Side-chain substitutions in an antibody Fv against a Magnetospirillum lipoprotein

The starting design is an antibody Fv that sits across a loop of a putative lipoprotein from Magnetospirillum, with its heavy chain against a helix and its light chain along the target's strands.

Target sequence: MTRIASVVLFAILAACAPRPEAEPVVVELVFGLSTGRGGDVAAGNWESFLNDVLVRKSPGFTVMDCQGGWMSDGAVVRERCKYVIVMTDRAGLPALAEAVNAYRRRFDQDSVLWMERPCPPDQCRFETGPVLP

Starting design: VH: DVQLQESGPSLVKPSQTLSLTCSVTGDSVTSNGWSWIRKFPGNRLEYMGYVSQDGFTFYNPSLKSRISITRDTSKNQYYLDLNSVTTEDTATYYCANGKLVYWGQGTLVTVSA VL: DIVLTQSPATLSVTPGNSVSLSCRASQSVDKRLHWYQQKSHESPRLLIKFASTRLSGIPSRFSGSGSGTDFTLSINSVETEDFGMYFCQQTGGSLVTFGGGTKLEIK

Co-folded model of the target and the binder:
Amino acid sequence: MTRIASVVLFAILAACAPRPEAEPVVVELVFGLSTGRGGDVAAGNWESFLNDVLVRKSPGFTVMDCQGGWMSDGAVVRERCKYVIVMTDRAGLPALAEAVNAYRRRFDQDSVLWMERPCPPDQCRFETGPVLP
Amino acid sequence: DVQLQESGPSLVKPSQTLSLTCSVTGDSVTSNGWSWIRKFPGNRLEYMGYVSQDGFTFYNPSLKSRISITRDTSKNQYYLDLNSVTTEDTATYYCANGKLVYWGQGTLVTVSA
Amino acid sequence: DIVLTQSPATLSVTPGNSVSLSCRASQSVDKRLHWYQQKSHESPRLLIKFASTRLSGIPSRFSGSGSGTDFTLSINSVETEDFGMYFCQQTGGSLVTFGGGTKLEIK
């Protein structure tokens, strides 16, 4: 059974003027795929979230499959997840937060892991030519 | 505390639509996800579907062409419509919250000619 | 669909004795297996979530164990109020399913 052929297309439209408000911010998100109702988030429902919500609320993203674990009353509970990386800026964070909140409401999630890292433009960028040291 | 109460007809004729109401108290119908489950004669339970906080629906694939779950926020109610019923749809119908912790008392619906 | 097979179908017991109820899943559900009690003319009551976590207000004589495909609900020193139906339920697949139930009755 062939498992994964993922093609990620980044469509980035950027003005090339570095400013404090335009400083890159990398956001890493972990979306759990388990619910306490209806079962796991099915692949079709994840795809609908991507196409209806995340594509429209971010400048682009990378999605990877993951597995997480947490403690519940002294036992480890495992959960399949989606790990998502978004490079954006401070102005883009509210839209991304709206996408995360929509996911939580749609799939009855208590939380989504949100990690953000401000990143200087010389350390976080899309390279369109040879990478230079 | 959250309380749920099913209401609707106890007898429905074959080929008609079974329509049930769940009245919710102690929580807003928009603050949670809500489910319908049924129990057939012989004690077999079947998950029918749910509606999420933002109105997204999930239906059991075996019912997908016949089932609709909707909400009315002004009445704090949510609904089950099951089209084209047969005698095989005779069951006790329960509403419940999304995590299946709070359940209604159940209502028996008989489908009979 | 994940099929949950409960055994035995009926379990007759004298109050004070201990019993174990089995639930087997057709494929792994990890720890995403939950136990309900349903007494006559009542709605289902969630007892145990995630295989082993007892809900608040559930007596300590109820306990759950297992992971993957094999799960057990144990009732230590059965009381007369414990008689009724017991169902397992899984959330490890894309569709919630329930087991066929075990009837716990007085011997």

All structures here are modelled, and the binding effects estimated from them have not been tested experimentally. Numbering runs sequentially along each chain, not by an antibody scheme.

Heavy-chain S52, Q53, D54 and F56 gather around target R105 and R106 on the helix. Heavy-chain Y50 and G98 and light-chain G93 and V96 meet the target loop from R37 to D40, while light-chain R32 and F50 reach the target strand from V77 to E79. Each variant is compared with the parent sequence, the best design so far.

The first variant changes heavy-chain D to S at position 54 and F to Q at position 56. Computed binding goes down. In the parent, D54 forms a salt bridge with target R106, and F56 lies against target N45 and R106. The variant cannot be placed reliably, but losing both a negative charge and a ring beside an arginine is a plausible cost.

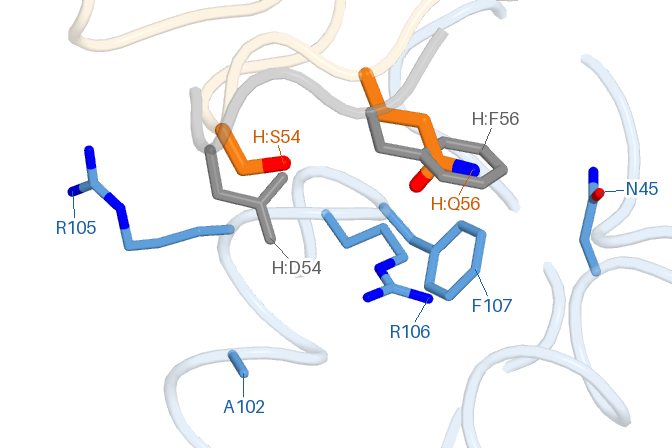
Heavy-chain D to S at 54 and F to Q at 56 near target N45 and R106, with old side chains gray, new ones orange and target residues blue. Here and below, any dashes link polar atoms that lie close in one sampled model; some don't hold up in repeat predictions, and the text doesn't count them.

Heavy-chain S to T at position 52, paired with light-chain R to I at position 32, underperforms in silico. S52 rests against target R106, while R32 hydrogen-bonds to target S34 and the R78 backbone. The new arrangement is uncertain, though an isoleucine side chain cannot make those bonds.

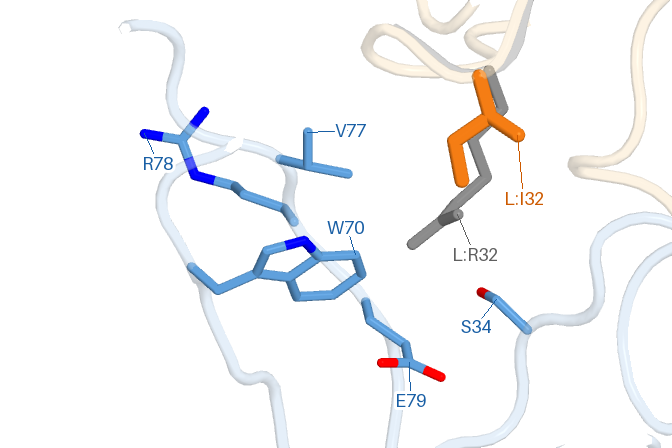
Light-chain R to I at 32, overlaid on the parent's pose, near target S34, R78 and E79.

With G to V at both heavy-chain position 98 and light-chain position 93, the modelled interaction gets weaker. These glycines make backbone-to-backbone hydrogen bonds with target R37 and D40, respectively. No dependable structure emerges, but branched side chains may hinder either close approach.

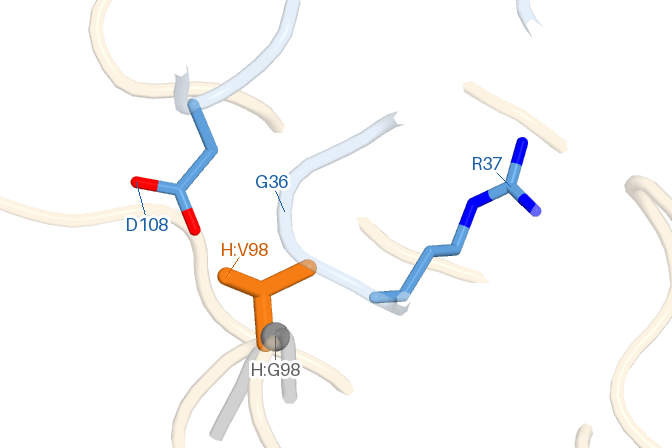
Heavy-chain G to V at 98 near target G36, R37 and D108.

Heavy-chain S to W at position 52 lowers computed binding. The small serine fits against target R106, so an indole may be too bulky here, although its placement is unresolved.

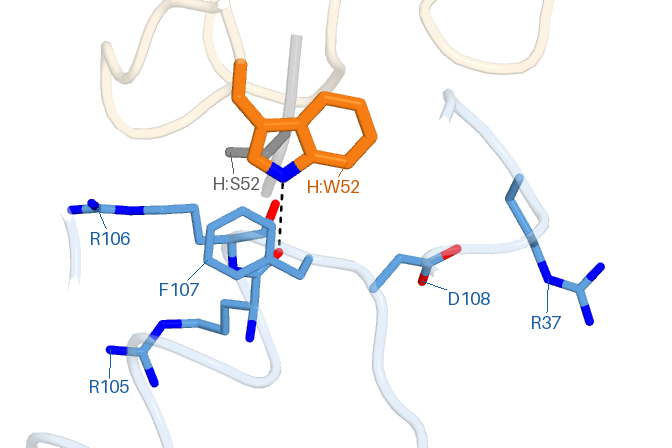
Heavy-chain S to W at 52 near target R37 and R105 to D108.

The next variant combines light-chain T to Q at position 91 with V to F at position 96, and it underperforms in silico. T91 only grazes target G39 and D40, and V96 sits against target G38. Larger residues might crowd this loop, but the model is too uncertain to show it.

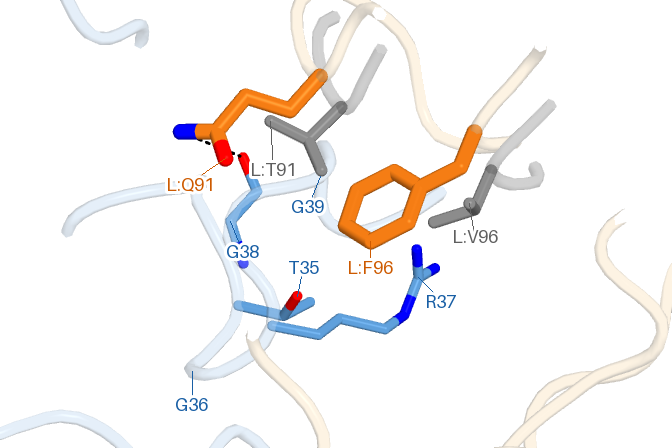
Light-chain T to Q at 91 and V to F at 96 beside target T35 to G39.

Heavy-chain D to R at position 54 and F to D at position 56 come with light-chain S to Y at position 52. The modelled interaction weakens. Light-chain S52 hardly reaches target A75, whereas both heavy-chain residues engage target R106. The new contacts are unknown, but replacing that arginine's salt-bridge partner with a positive charge could cause repulsion.

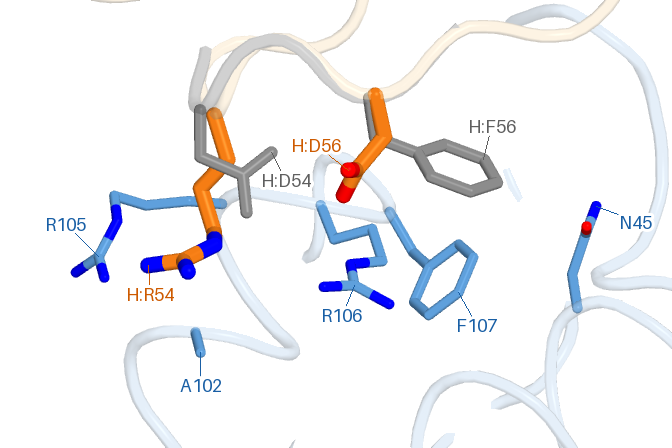
Heavy-chain D to R at 54 and F to D at 56, overlaid on the parent's pose, near target N45, R105 and R106.

After heavy-chain Y to V at position 50, computed binding falls. The tyrosine lies against target R37 and hydrogen-bonds to it. Valine has neither the reach nor the hydroxyl, a possible explanation in the absence of a trustworthy pose.

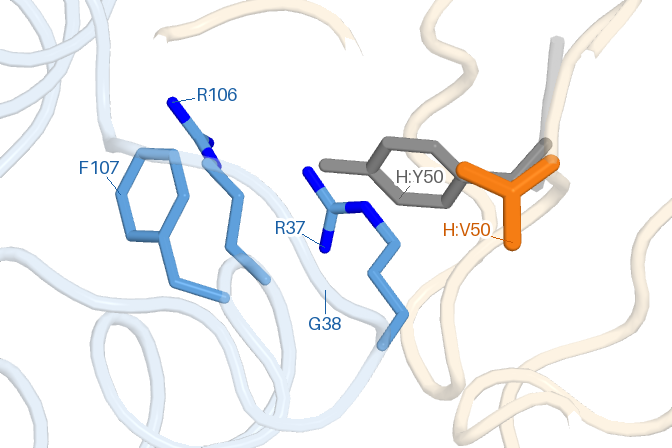
Heavy-chain Y to V at 50 near target R37, G38 and R106.

Light-chain G to W at position 92 outperforms the parent sequence in silico by a wide margin. The glycine merely brushes target D40. Tryptophan packs against target R80 and hydrogen-bonds to it through its own backbone, and a broad aromatic face probably suits the flat, charged end of arginine. Elsewhere, light-chain R32 gains a salt bridge with target D40 and a hydrogen bond to the target G38 backbone, while heavy-chain G98 loses its bond to target R37. This variant becomes the parent sequence.

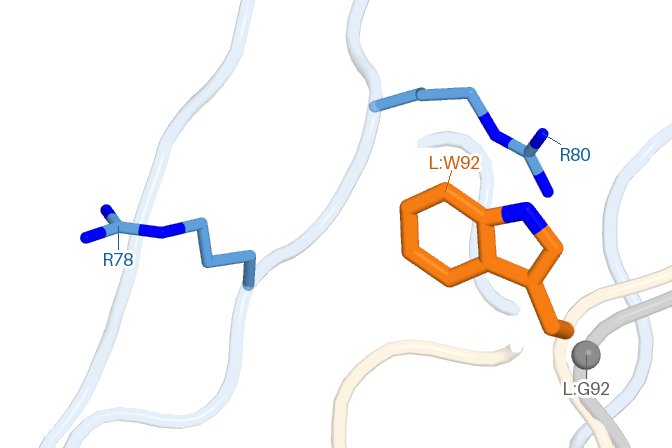
Light-chain G to W at 92 near target R78 and R80.

Heavy-chain G to Q at position 98 is combined with light-chain S to E at position 94 and V to T at position 96. Computed binding goes up. Q98 restores the backbone bond to target R37 and leans on target D108. E94 keeps serine's contact with target A42, trading a backbone bond to target R37 for a bond to the target A43 backbone. T96 settles against target G38, where valine had been only skimming the loop.

Around them, heavy-chain K99 and L100 engage target R37, and K99 gains a salt bridge with target D108. Heavy-chain Y50 stops packing against R37, and both it and heavy-chain Q53 lose bonds to D108. No single substitution can take the credit, and all three carry forward.

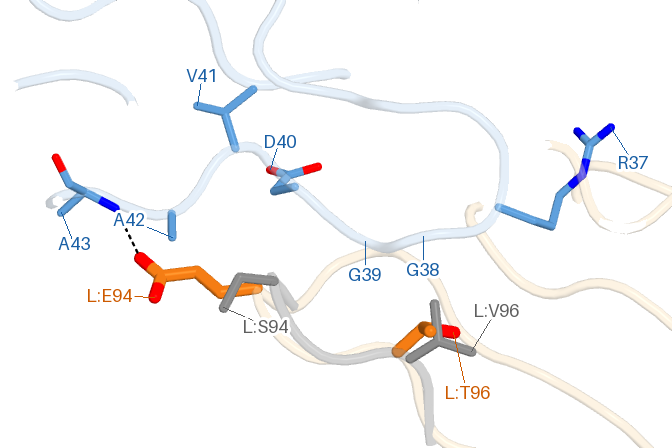
Light-chain S to E at 94 and V to T at 96 along target R37 to A43.

When the heavy chain takes K to W at position 99 and L to W at position 100, the modelled interaction gets much weaker. The parent residues hold target R37 and D108. The variant has no reliable pose, but lost charge pairing and added bulk are both plausible causes.

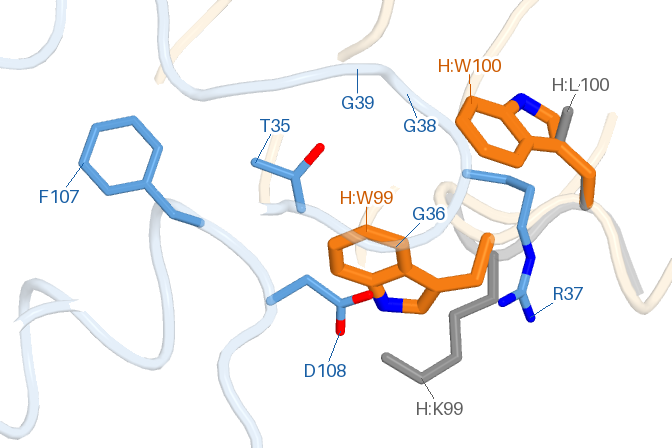
Heavy-chain K to W at 99 and L to W at 100, overlaid on the parent's pose, near target R37 and D108.

Heavy-chain F to Y at position 56 leaves computed binding essentially unchanged. Either ring lies against target R106, and the hydroxyl finds no evident partner. The parent sequence keeps phenylalanine.

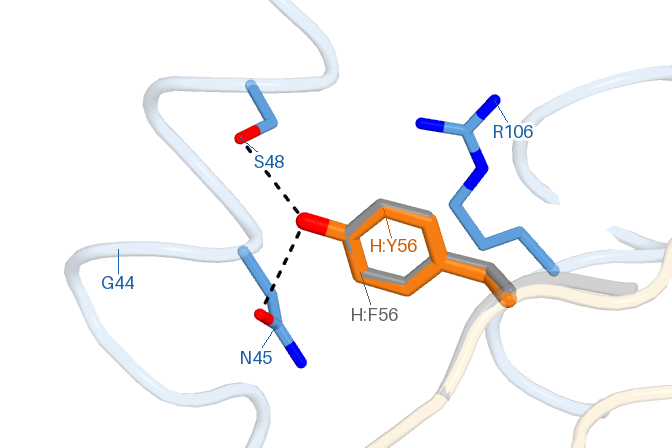
Heavy-chain F to Y at 56 near target N45, S48 and R106.

Light-chain D to G at position 30 with G to I at position 93 sharply underperforms in silico. D30 contacts target R78 and hydrogen-bonds to its backbone, while G93 pairs backbones with target D40. The variant's placement is unclear, and either a missing side chain at 30 or crowding at 93 could be responsible.

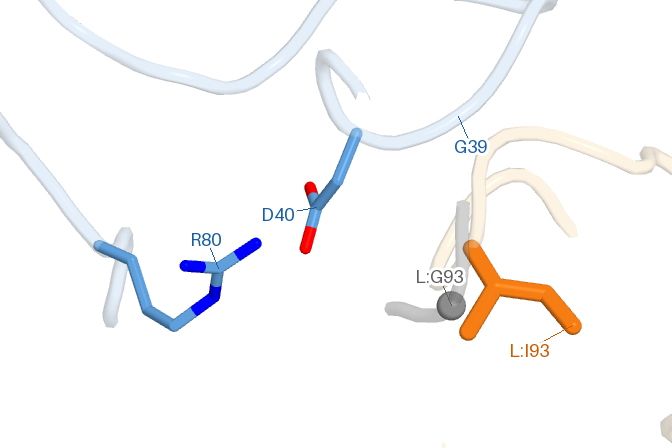
Light-chain G to I at 93 near target G39, D40 and R80.

With light-chain W to Y at position 92, computed binding goes down. The backbone hydrogen bond to target R80 survives but the packing is lost, which suggests that the larger indole surface itself matters.

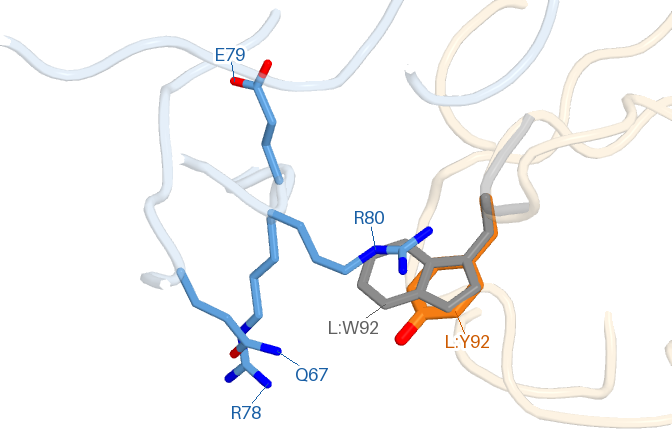
Light-chain W to Y at 92 near target R78, E79 and R80.

Heavy-chain F to H at position 56 and light-chain R to Y at position 54 together make the modelled interaction stronger. Histidine keeps a ring against target R106 and adds a hydrogen bond to it. Y54 bonds through its backbone to target D73, which the arginine scarcely reached. Either substitution may contribute, and both enter the parent sequence.

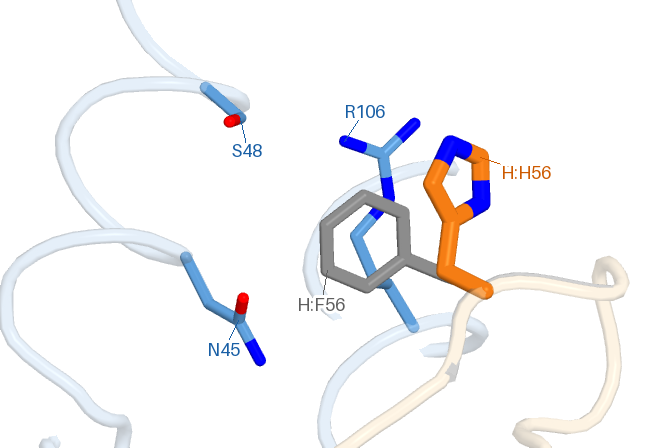
Heavy-chain F to H at 56 near target N45, S48 and R106.

Heavy-chain D to Y at position 54 sends computed binding steeply down. Tyrosine rests against target R105, giving up aspartate's salt bridge and packing with target R106. Heavy-chain S52 also loses R106, and a new bond from heavy-chain Q98 to the target T35 backbone does not compensate. This isolated substitution points to the value of the charge pair.

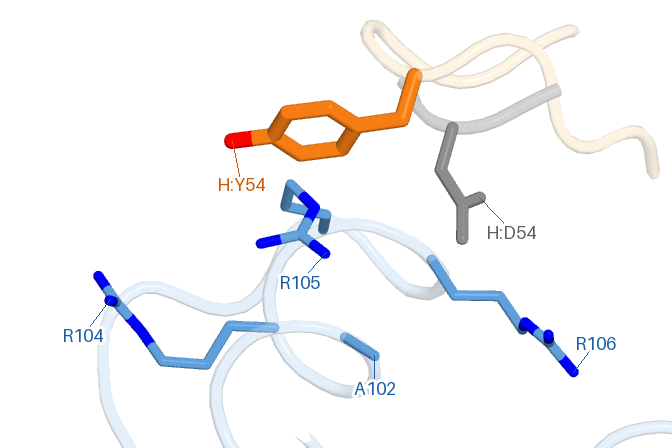
Heavy-chain D to Y at 54 near target R105 and R106.

A variant with heavy-chain Q to P at position 98 and L to S at position 100, plus light-chain F to L at position 50, underperforms in silico. Proline packs against target R37 and pairs with its backbone, where glutamine now has only glancing contact, but S100 loses leucine's hold on R37. L50 keeps target V77 and loses target W70. Heavy-chain F58 also leaves target A42, and heavy-chain K99 loses its salt bridge with target D108. These losses apparently outweigh the gain.

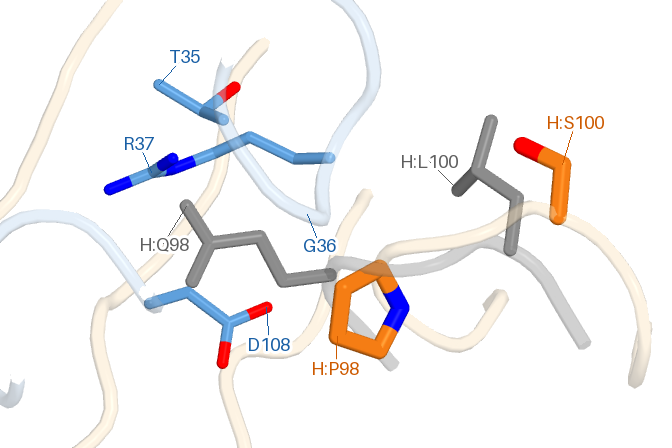
Heavy-chain Q to P at 98 and L to S at 100 near target R37 and D108.

The best design carries heavy-chain H56 and Q98 with light-chain Y54, W92, E94 and T96. It far outperforms the starting design in silico, and its interface is predicted with confidence.

Final design: VH: DVQLQESGPSLVKPSQTLSLTCSVTGDSVTSNGWSWIRKFPGNRLEYMGYVSQDGHTFYNPSLKSRISITRDTSKNQYYLDLNSVTTEDTATYYCANQKLVYWGQGTLVTVSA VL: DIVLTQSPATLSVTPGNSVSLSCRASQSVDKRLHWYQQKSHESPRLLIKFASTYLSGIPSRFSGSGSGTDFTLSINSVETEDFGMYFCQQTWGELTTFGGGTKLEIK

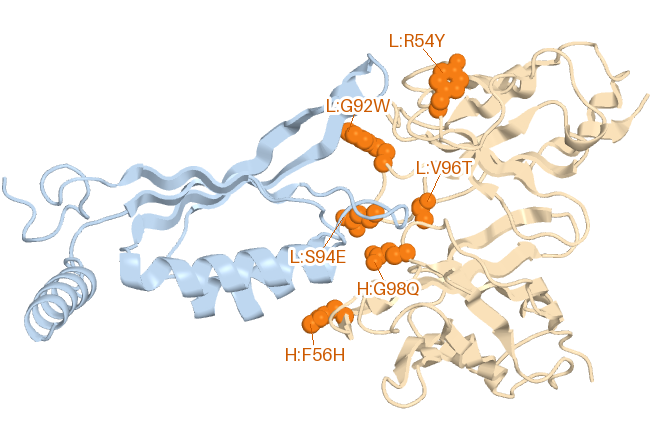
The final complex, with the target pale blue, the binder pale orange and side chains that differ from the start as orange spheres.

The predictions favor a binder that meets this target's arginines with packing surfaces and polar partners. The clearest preferences are tryptophan at light-chain 92 against target R80 and aspartate at heavy-chain 54 against target R106. Beside that aspartate, they favor a small residue at heavy-chain 52 and a ring at 56, possibly one that can hydrogen-bond.

Evidence from combined substitutions is less direct. It supports heavy-chain K99 and L100 around target R37 and D108, an aromatic at light-chain 50 against target W70 and V77, and charged light-chain D30 and R32 near target R78 and D40. Along the target loop, it supports glycine at light-chain 93, glutamate at 94 and a compact side chain at 96. The predictions discourage removing salt bridges, shrinking aromatic contacts, and adding bulk where the binder already lies close against that loop.